Reshaping a minibinder for holo-ACP synthase, substitution by substitution

The target is holo-ACP synthase from Rhizobiaceae.

Target sequence: MAEVEQLLLLSDDFLDRSFTERERDILTEIAASPERIAARFAAKEAVLKALQTGFSNGLSFLDIEVFNHPSGAPYVILHGPTRQLSDSLGVSRWLISLSHDGGKAIASVVAA

Starting binder, a 78-residue minibinder: NNSINKDKAEILIPSEPMEELNIKQLKKVHKEVKELIKQAEKEMEEEGASEEKRERLEKAEEEFEEEYEKVLKEKLKQ

Predicted structure:
């Protein structure tokens, strides 16, 4: 994904399946642009890829919440089966970076 | 089978393949990932992470750098 035109397909159904109520409240409160929303979704994709689990293993984007520290630095919180898998692999924390440029939303993650 | 307990399988995942990024985006991602790796190394040292964890991060960084250089070289030919 990543083209700006595809961001125009963001719907309430997509948001409900991809972001928790807590995340959606914050995105609304800060009036997040489509590019910022897509970057947060990209972070969730990157976490699942890093776990090498394929989406069919019952893992959900709702298990991964993306927030910002007061400094503005992004971070993630893992829940449920996704957290259990991460713990079983010995991951103590997830470090993430979010950006968007040229119509692409880009996230990078390091599990440590 | 996957009996090896790993810190992670893909430490450095951009949400888009590097080949699909332009040079500006690629260099930005490279800088950001290097900063994340440095932060991870610092935190692993502070928590006393195992040698196995440190070696896996080092290997992942090497693989990331190799892929970055390969992709950058291809783009500079265009």

Every structure and every effect described here is computed by a structural model, not measured: likely, perhaps, but unverified.

Suppose we introduce Leu12Tyr/Gln25Lys into the starting design. What happens to predicted binding? Leu12, on the binder's short first strand, only grazes the target's Val109. Gln25, on the first helix, hydrogen-bonds to the backbone of Asp101 and packs against Asp101 and Ile106. Predicted binding decreases, so the starting design stays in place. Tyr12 actually gains contact, packing on Ala46, Lys49 and Ser108, but Lys25 loses the hydrogen bond and keeps only loose contacts. That loss may outweigh the tyrosine's gain, though the pair can't be separated here.

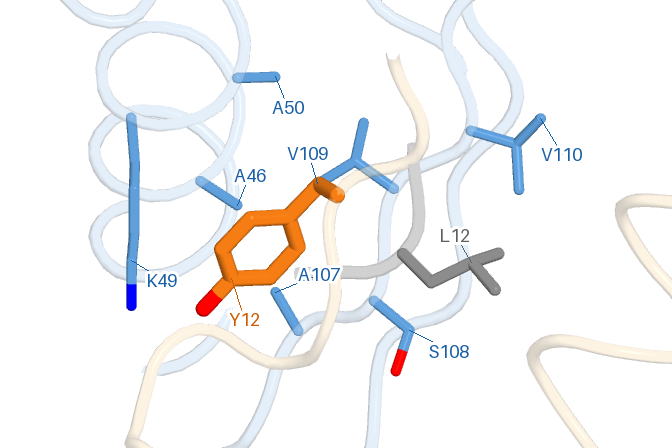
Close-up of Leu12Tyr, with the old side chain in gray, the new one in orange and target residues including Ala46, Lys49, Ser108 and Val109 in blue. Each close-up shows one of several predicted models, with close polar atoms joined by dashes; a bond that most other predictions lack is treated as absent in the text.

Does Leu21Thr hurt or help the binder's predicted binding to the target? Leu21 sits in the loop leading into the first helix, lightly touching the target's Lys104 and Ile106. It hurts, and the predicted loss is large; the starting design remains the reference. Thr21 keeps only a faint contact with Ile106. Elsewhere, Gln25 loses its hold on Asp101 and Glu47 its salt bridge with Arg93. Threonine is smaller and more polar than leucine, so it probably anchors this loop less well beside Ile106.

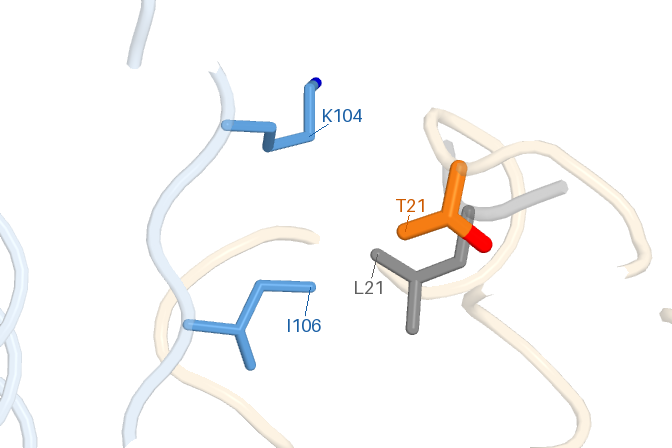
Close-up of Leu21Thr, with the target's Lys104 and Ile106.

Where does the Glu47Leu variant stand relative to the best design so far, in predicted binding? Glu47 lies further along the first helix and forms a salt bridge with the target's Arg93. The variant comes out level, and the starting design is kept. Leu47 has no charge to offer Arg93 and merely brushes it and Ser92. Meanwhile, the backbones of Glu10, Ile11 and Ile13 pick up hydrogen bonds with those of Ala50, Ala111 and Val109. These gains may offset the lost salt bridge.

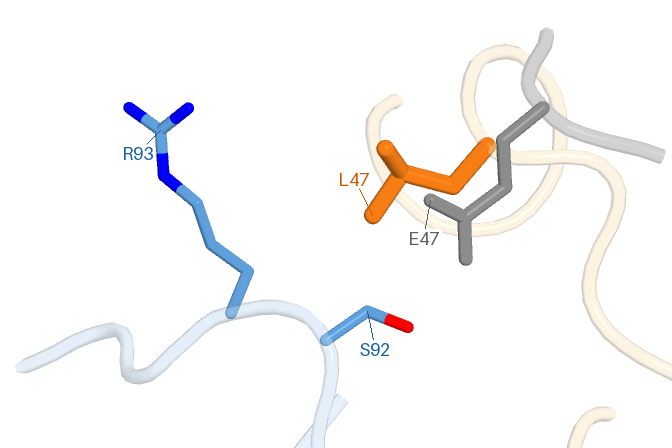
Close-up of Glu47Leu, with the target's Ser92 and Arg93.

Is the Ile13Gly variant a gain or a loss for predicted binding? Ile13 is on the first strand, its side chain making only slight contact with the target's Lys49 and Ala107. It looks like a gain, a clear one, and this variant becomes the best design so far. Gly13 now pairs backbone to backbone with Val109, Ile11 does the same with Ala111, Leu12 packs on Val110, and the backbone of Pro14 hydrogen-bonds to Lys49. Removing a bulky side chain that did little may let the strand settle closer. The Glu47Leu variant gained two of the same backbone bonds without moving ahead, so they are unlikely to be the whole story.

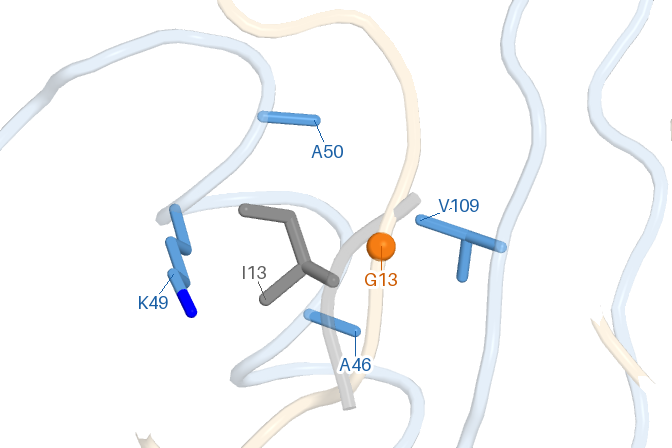
Close-up of Ile13Gly, with the target's Ala46, Lys49, Ala50 and Val109.

Does Lys8Arg, built on the glycine-bearing design, disrupt the predicted association with the target? Lys8 is in the loop near the start of the chain and has no steady contact with the target. No, predicted association is unaffected, and the best design so far stays. Arg8 finds no steady partner either. Both side chains are long and positively charged, so little should change. Glu16 does pack on Lys104 in this variant, without any visible benefit.

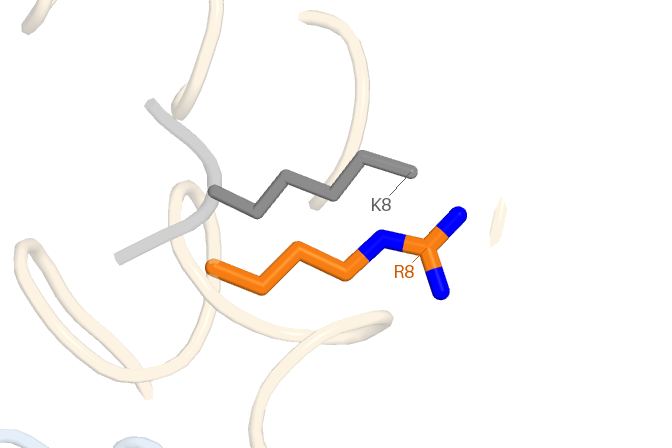
Close-up of Lys8Arg, with the old binder laid onto the new pose and no target residue close enough to be drawn.

Now take Leu36Val, in the middle of the first helix. What happens to predicted binding? Leu36 packs against a broad patch of the target: Leu95, Ile96, Ser97, Ser108, Val109 and Val110. Predicted binding falls sharply, and the substitution is dropped. Val36 packs only on Leu95 and Val110. Valine is also greasy but shorter, so it probably leaves part of this patch unfilled. Glu32 gains a hydrogen bond to Ser99, but Arg56 loses one to the backbone of Leu89, and Pro14 and Ser15 lose contacts as well.

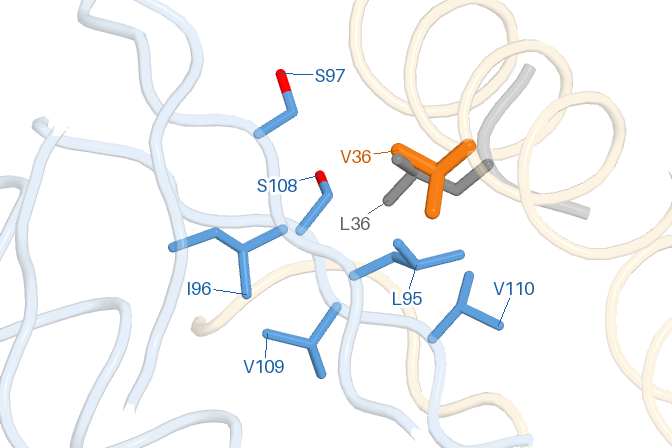
Close-up of Leu36Val, with the target's Leu95, Ile96, Ser97, Ser108, Val109 and Val110.

Would Glu32His, one helical turn earlier, help or hurt predicted binding? Glu32 makes only light contact with the target's Ser97, Ser99 and Ser108. Neither: the variant ranks about the same, and the best design so far is unchanged. His32 hydrogen-bonds to Ser97 and packs on it, and Glu16 again packs on Lys104. On paper the interface looks richer, yet the contacts don't explain why the prediction fails to improve.

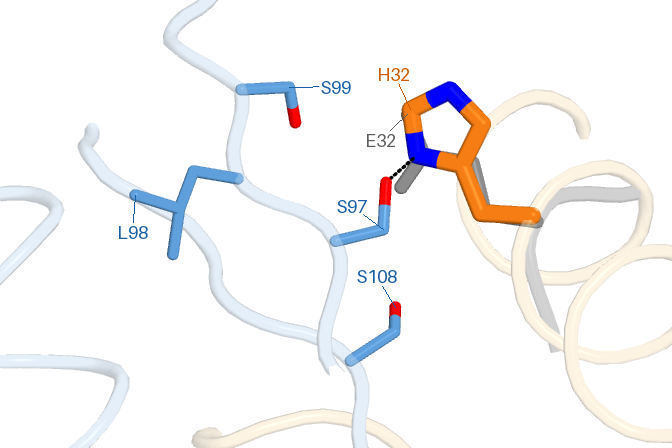
Close-up of Glu32His, with the target's Ser97, Leu98, Ser99 and Ser108.

Where does the Ile11Arg variant stand against the best design so far, in predicted binding? Ile11 is in the loop just before the first strand, where its backbone pairs with that of the target's Ala111. The variant draws level, so isoleucine stays for now. Arg11 keeps the backbone pairing and packs on Ala50 and Gln52, while Ala9 packs on Leu89. In exchange, Arg56 lets go of the backbone of Leu89. The long arginine seems to find room here, with gains and losses that may roughly cancel.

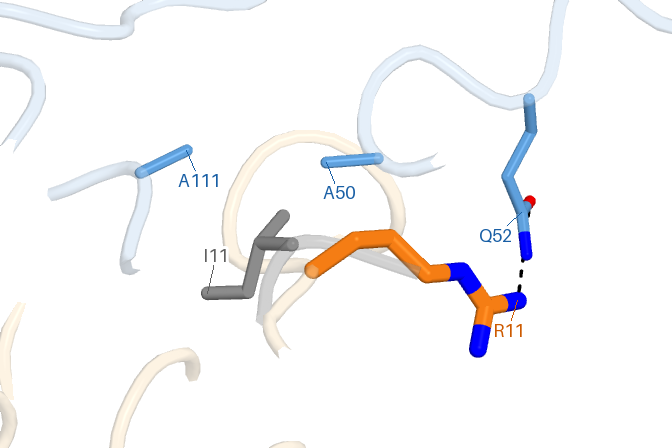
Close-up of Ile11Arg, with the target's Ala50, Gln52 and Ala111.

Is the Asn2Ser/Lys28Tyr variant a predicted gain or loss? Asn2, near the start of the chain, has no steady contact with the target, while Lys28, on the first helix, lightly touches Ser99 and His100. It appears to be a loss, and neither substitution is kept. Ser2 still touches nothing steadily. Tyr28 packs on Ser99, Glu32 gains a hydrogen bond to Ser97, and the backbone bond to Lys49 passes from Pro14 to Ser15. Nothing in these contacts accounts for the weaker prediction, and the two substitutions can't be told apart.

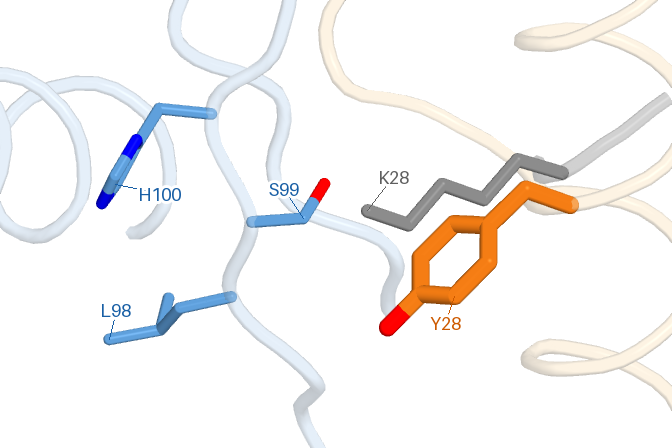
Close-up of Lys28Tyr, with the target's Leu98, Ser99 and His100.

Does Ala40Gly disrupt the predicted association with the target? Ala40 is on the first helix, four residues on from Leu36, and lightly touches Leu95, Val110 and Ala112. Yes, and the predicted disruption is large, so alanine stays. Gly40 retains only a faint contact with Leu95, although Met44 now packs on Ala112. The lost contacts are too small to explain such a drop. Glycine is known to make helices more flexible, which may be the real cost.

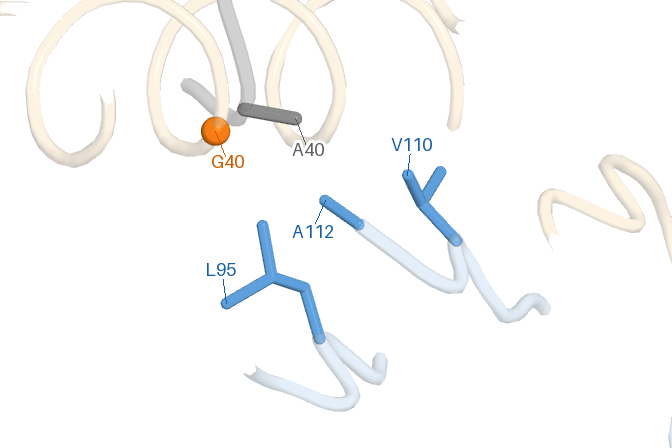
Close-up of Ala40Gly, with the target's Leu95, Val110 and Ala112.

Next comes Glu43Asp/Leu57Asn. What happens to predicted binding? Glu43, on the first helix, packs on Arg93 and forms a salt bridge with it; Leu57, on the second helix, just touches Val110. Predicted binding drops steeply, and the best design so far holds. Asp43 keeps both the packing and the salt bridge, while Asn57 has no steady contact. Arg56 also loses its bond to the backbone of Leu89, and Pro14 its bond to Lys49. Swapping greasy leucine for polar asparagine may be part of the trouble, but the pair leaves that unproven.

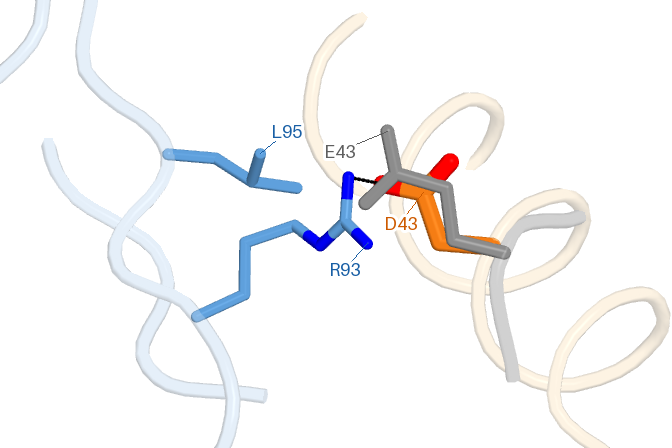
Close-up of Glu43Asp, with the target's Arg93 and Leu95.

Does Ile4Gln/Ile11Leu help or hurt predicted binding? Ile4, in the loop at the start of the chain, has no steady contact with the target; Ile11 still pairs its backbone with that of Ala111. It helps, by a clear margin, and both substitutions are carried forward in a new best design. Gln4 remains without a steady contact. Leu11 packs on Ala111 and pairs through its backbone with both Ala50 and Ala111. The leucine's greasy side chain probably suits Ala111, but Gln4 may also contribute, and no variant tests either alone.

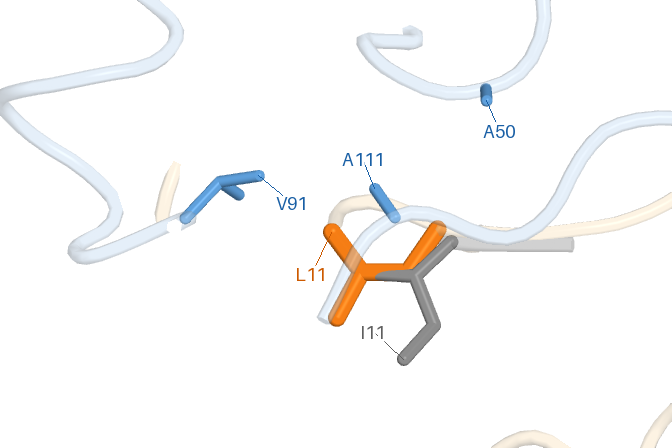
Close-up of Ile11Leu, with the target's Ala50, Val91 and Ala111.

With that new background in place, where does a Lys8Arg variant stand in predicted binding? Lys8 still has no steady contact with the target. It stands level once more, and lysine is retained. Arg8 now brushes Gln52, but no more than that. As before, one positive charge replaces another, which fits the lack of any predicted change.

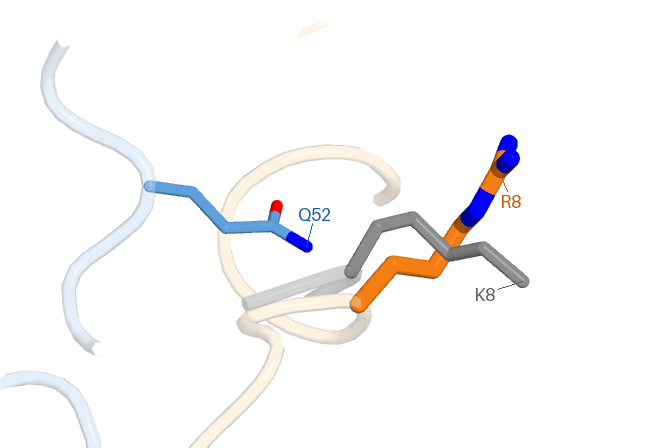
Close-up of Lys8Arg in the newer background, with the target's Gln52.

Is Leu11Arg/Pro14Leu a predicted gain or loss? Leu11 has the packing and backbone pairings just described, and Pro14, on the first strand, lightly touches several target residues, among them Ala46, Lys49 and Ser108. It seems to be a loss, so Leu11 and Pro14 both stay. Arg11 reaches the backbone of Leu89 and still packs on Ala111, but the pairing with Ala50 is gone. Leu14 packs on Ser108, while Glu16 loses its salt bridge with Lys104. That lost charge pairing may matter, though which substitution is to blame is unclear.

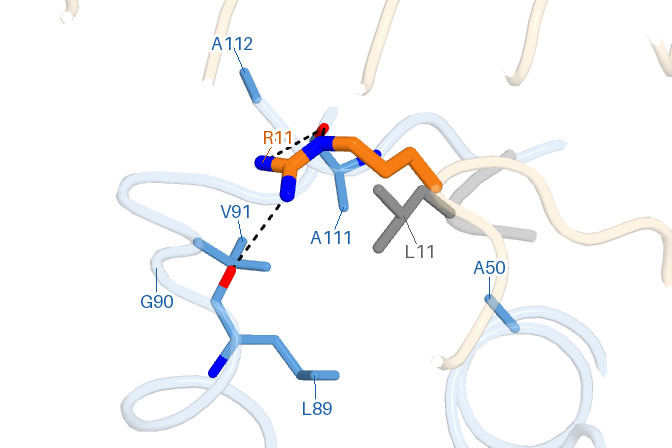
Close-up of Leu11Arg, with target residues including Ala50, Leu89, Val91 and Ala111.

Does Asp7Asn disrupt the predicted association with the target? Asp7 is in the loop near the start of the chain and has no steady contact. No, the predicted association is unaffected, and aspartate stays. Asn7 lightly touches Thr53 and Phe55. The substitution removes a negative charge, but one with no steady partner on the target, so a flat result is unsurprising.

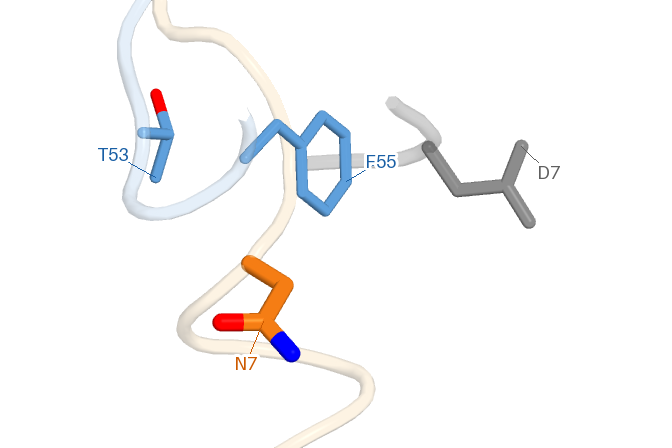
Close-up of Asp7Asn, with the old binder laid onto the new pose and the target's Thr53 and Phe55.

Finally for the helices, what does Glu32His/Glu51Lys do to predicted binding? Glu32 again makes light contact with Ser97, Ser99 and Ser108, and Glu51, on the second helix, has no steady contact. Predicted binding stays put, and the best design so far is unchanged. His32 hydrogen-bonds to Ser97 and packs on it, just as it did in the earlier background, and Lys51 touches nothing steadily. The new contact with Ser97 is again not enough to shift the prediction.

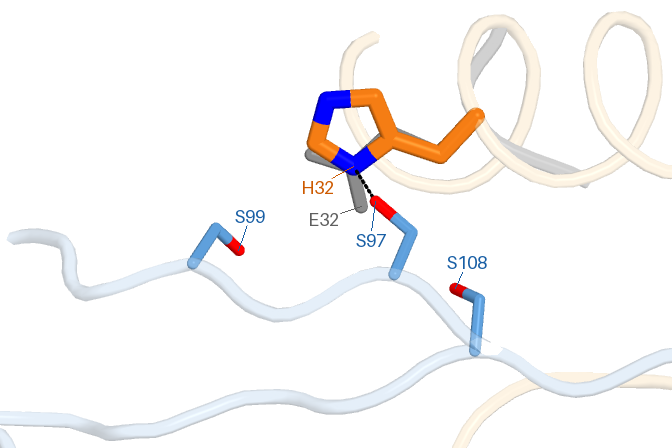
Close-up of Glu32His in the newer background, with the target's Ser97, Ser99 and Ser108.

The overall best is therefore the starting design with Ile4Gln, Ile11Leu and Ile13Gly, predicted to bind far better than the start.

Best binder sequence: NNSQNKDKAELLGPSEPMEELNIKQLKKVHKEVKELIKQAEKEMEEEGASEEKRERLEKAEEEFEEEYEKVLKEKLKQ

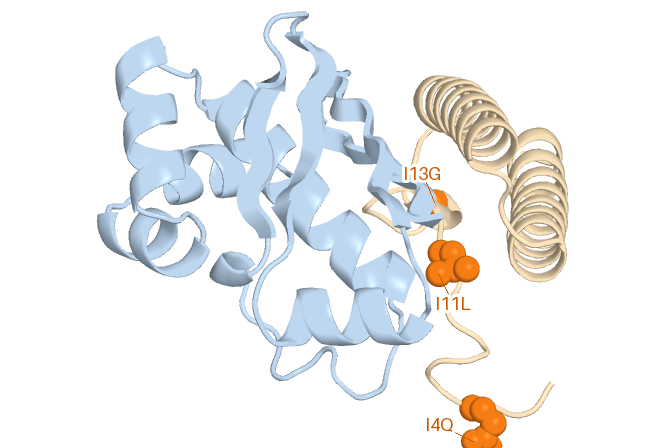
The whole final complex, with the target in pale blue, the binder in pale orange and the side chains that differ from the start as orange spheres.

What, then, does this target want from a binder? The predictions favor a greasy core on the first helix, with a full-sized leucine at position 36 against Leu95, Ile96, Val109 and Val110; even valine costs a lot. They favor alanine over glycine at position 40, and leucine over threonine at position 21. Gln25 is best left to hold the backbone of Asp101, though its replacement was only tried alongside another substitution.

The binder's first strand and the loop before it work largely through their backbones, pairing with Ala50, Val109 and Ala111. Glycine is favored over isoleucine at position 13. At position 11 leucine looks good, but with doubt: it arrived together with Gln4, and arginine there was level in one background and part of a losing pair in another.

Around Arg93, acidic side chains at 43 and 47 make sensible partners, yet Glu47 can be replaced by leucine at no predicted cost. Lys53 and Arg56, which reach the backbones of Gly90 and Leu89, were never substituted, so their value is untested. Positions 7, 8 and 32 tolerate the changes tried. The main things to avoid are trimming the greasy contacts, loosening the first helix with glycine, and assuming that an extra contact will mean stronger predicted binding.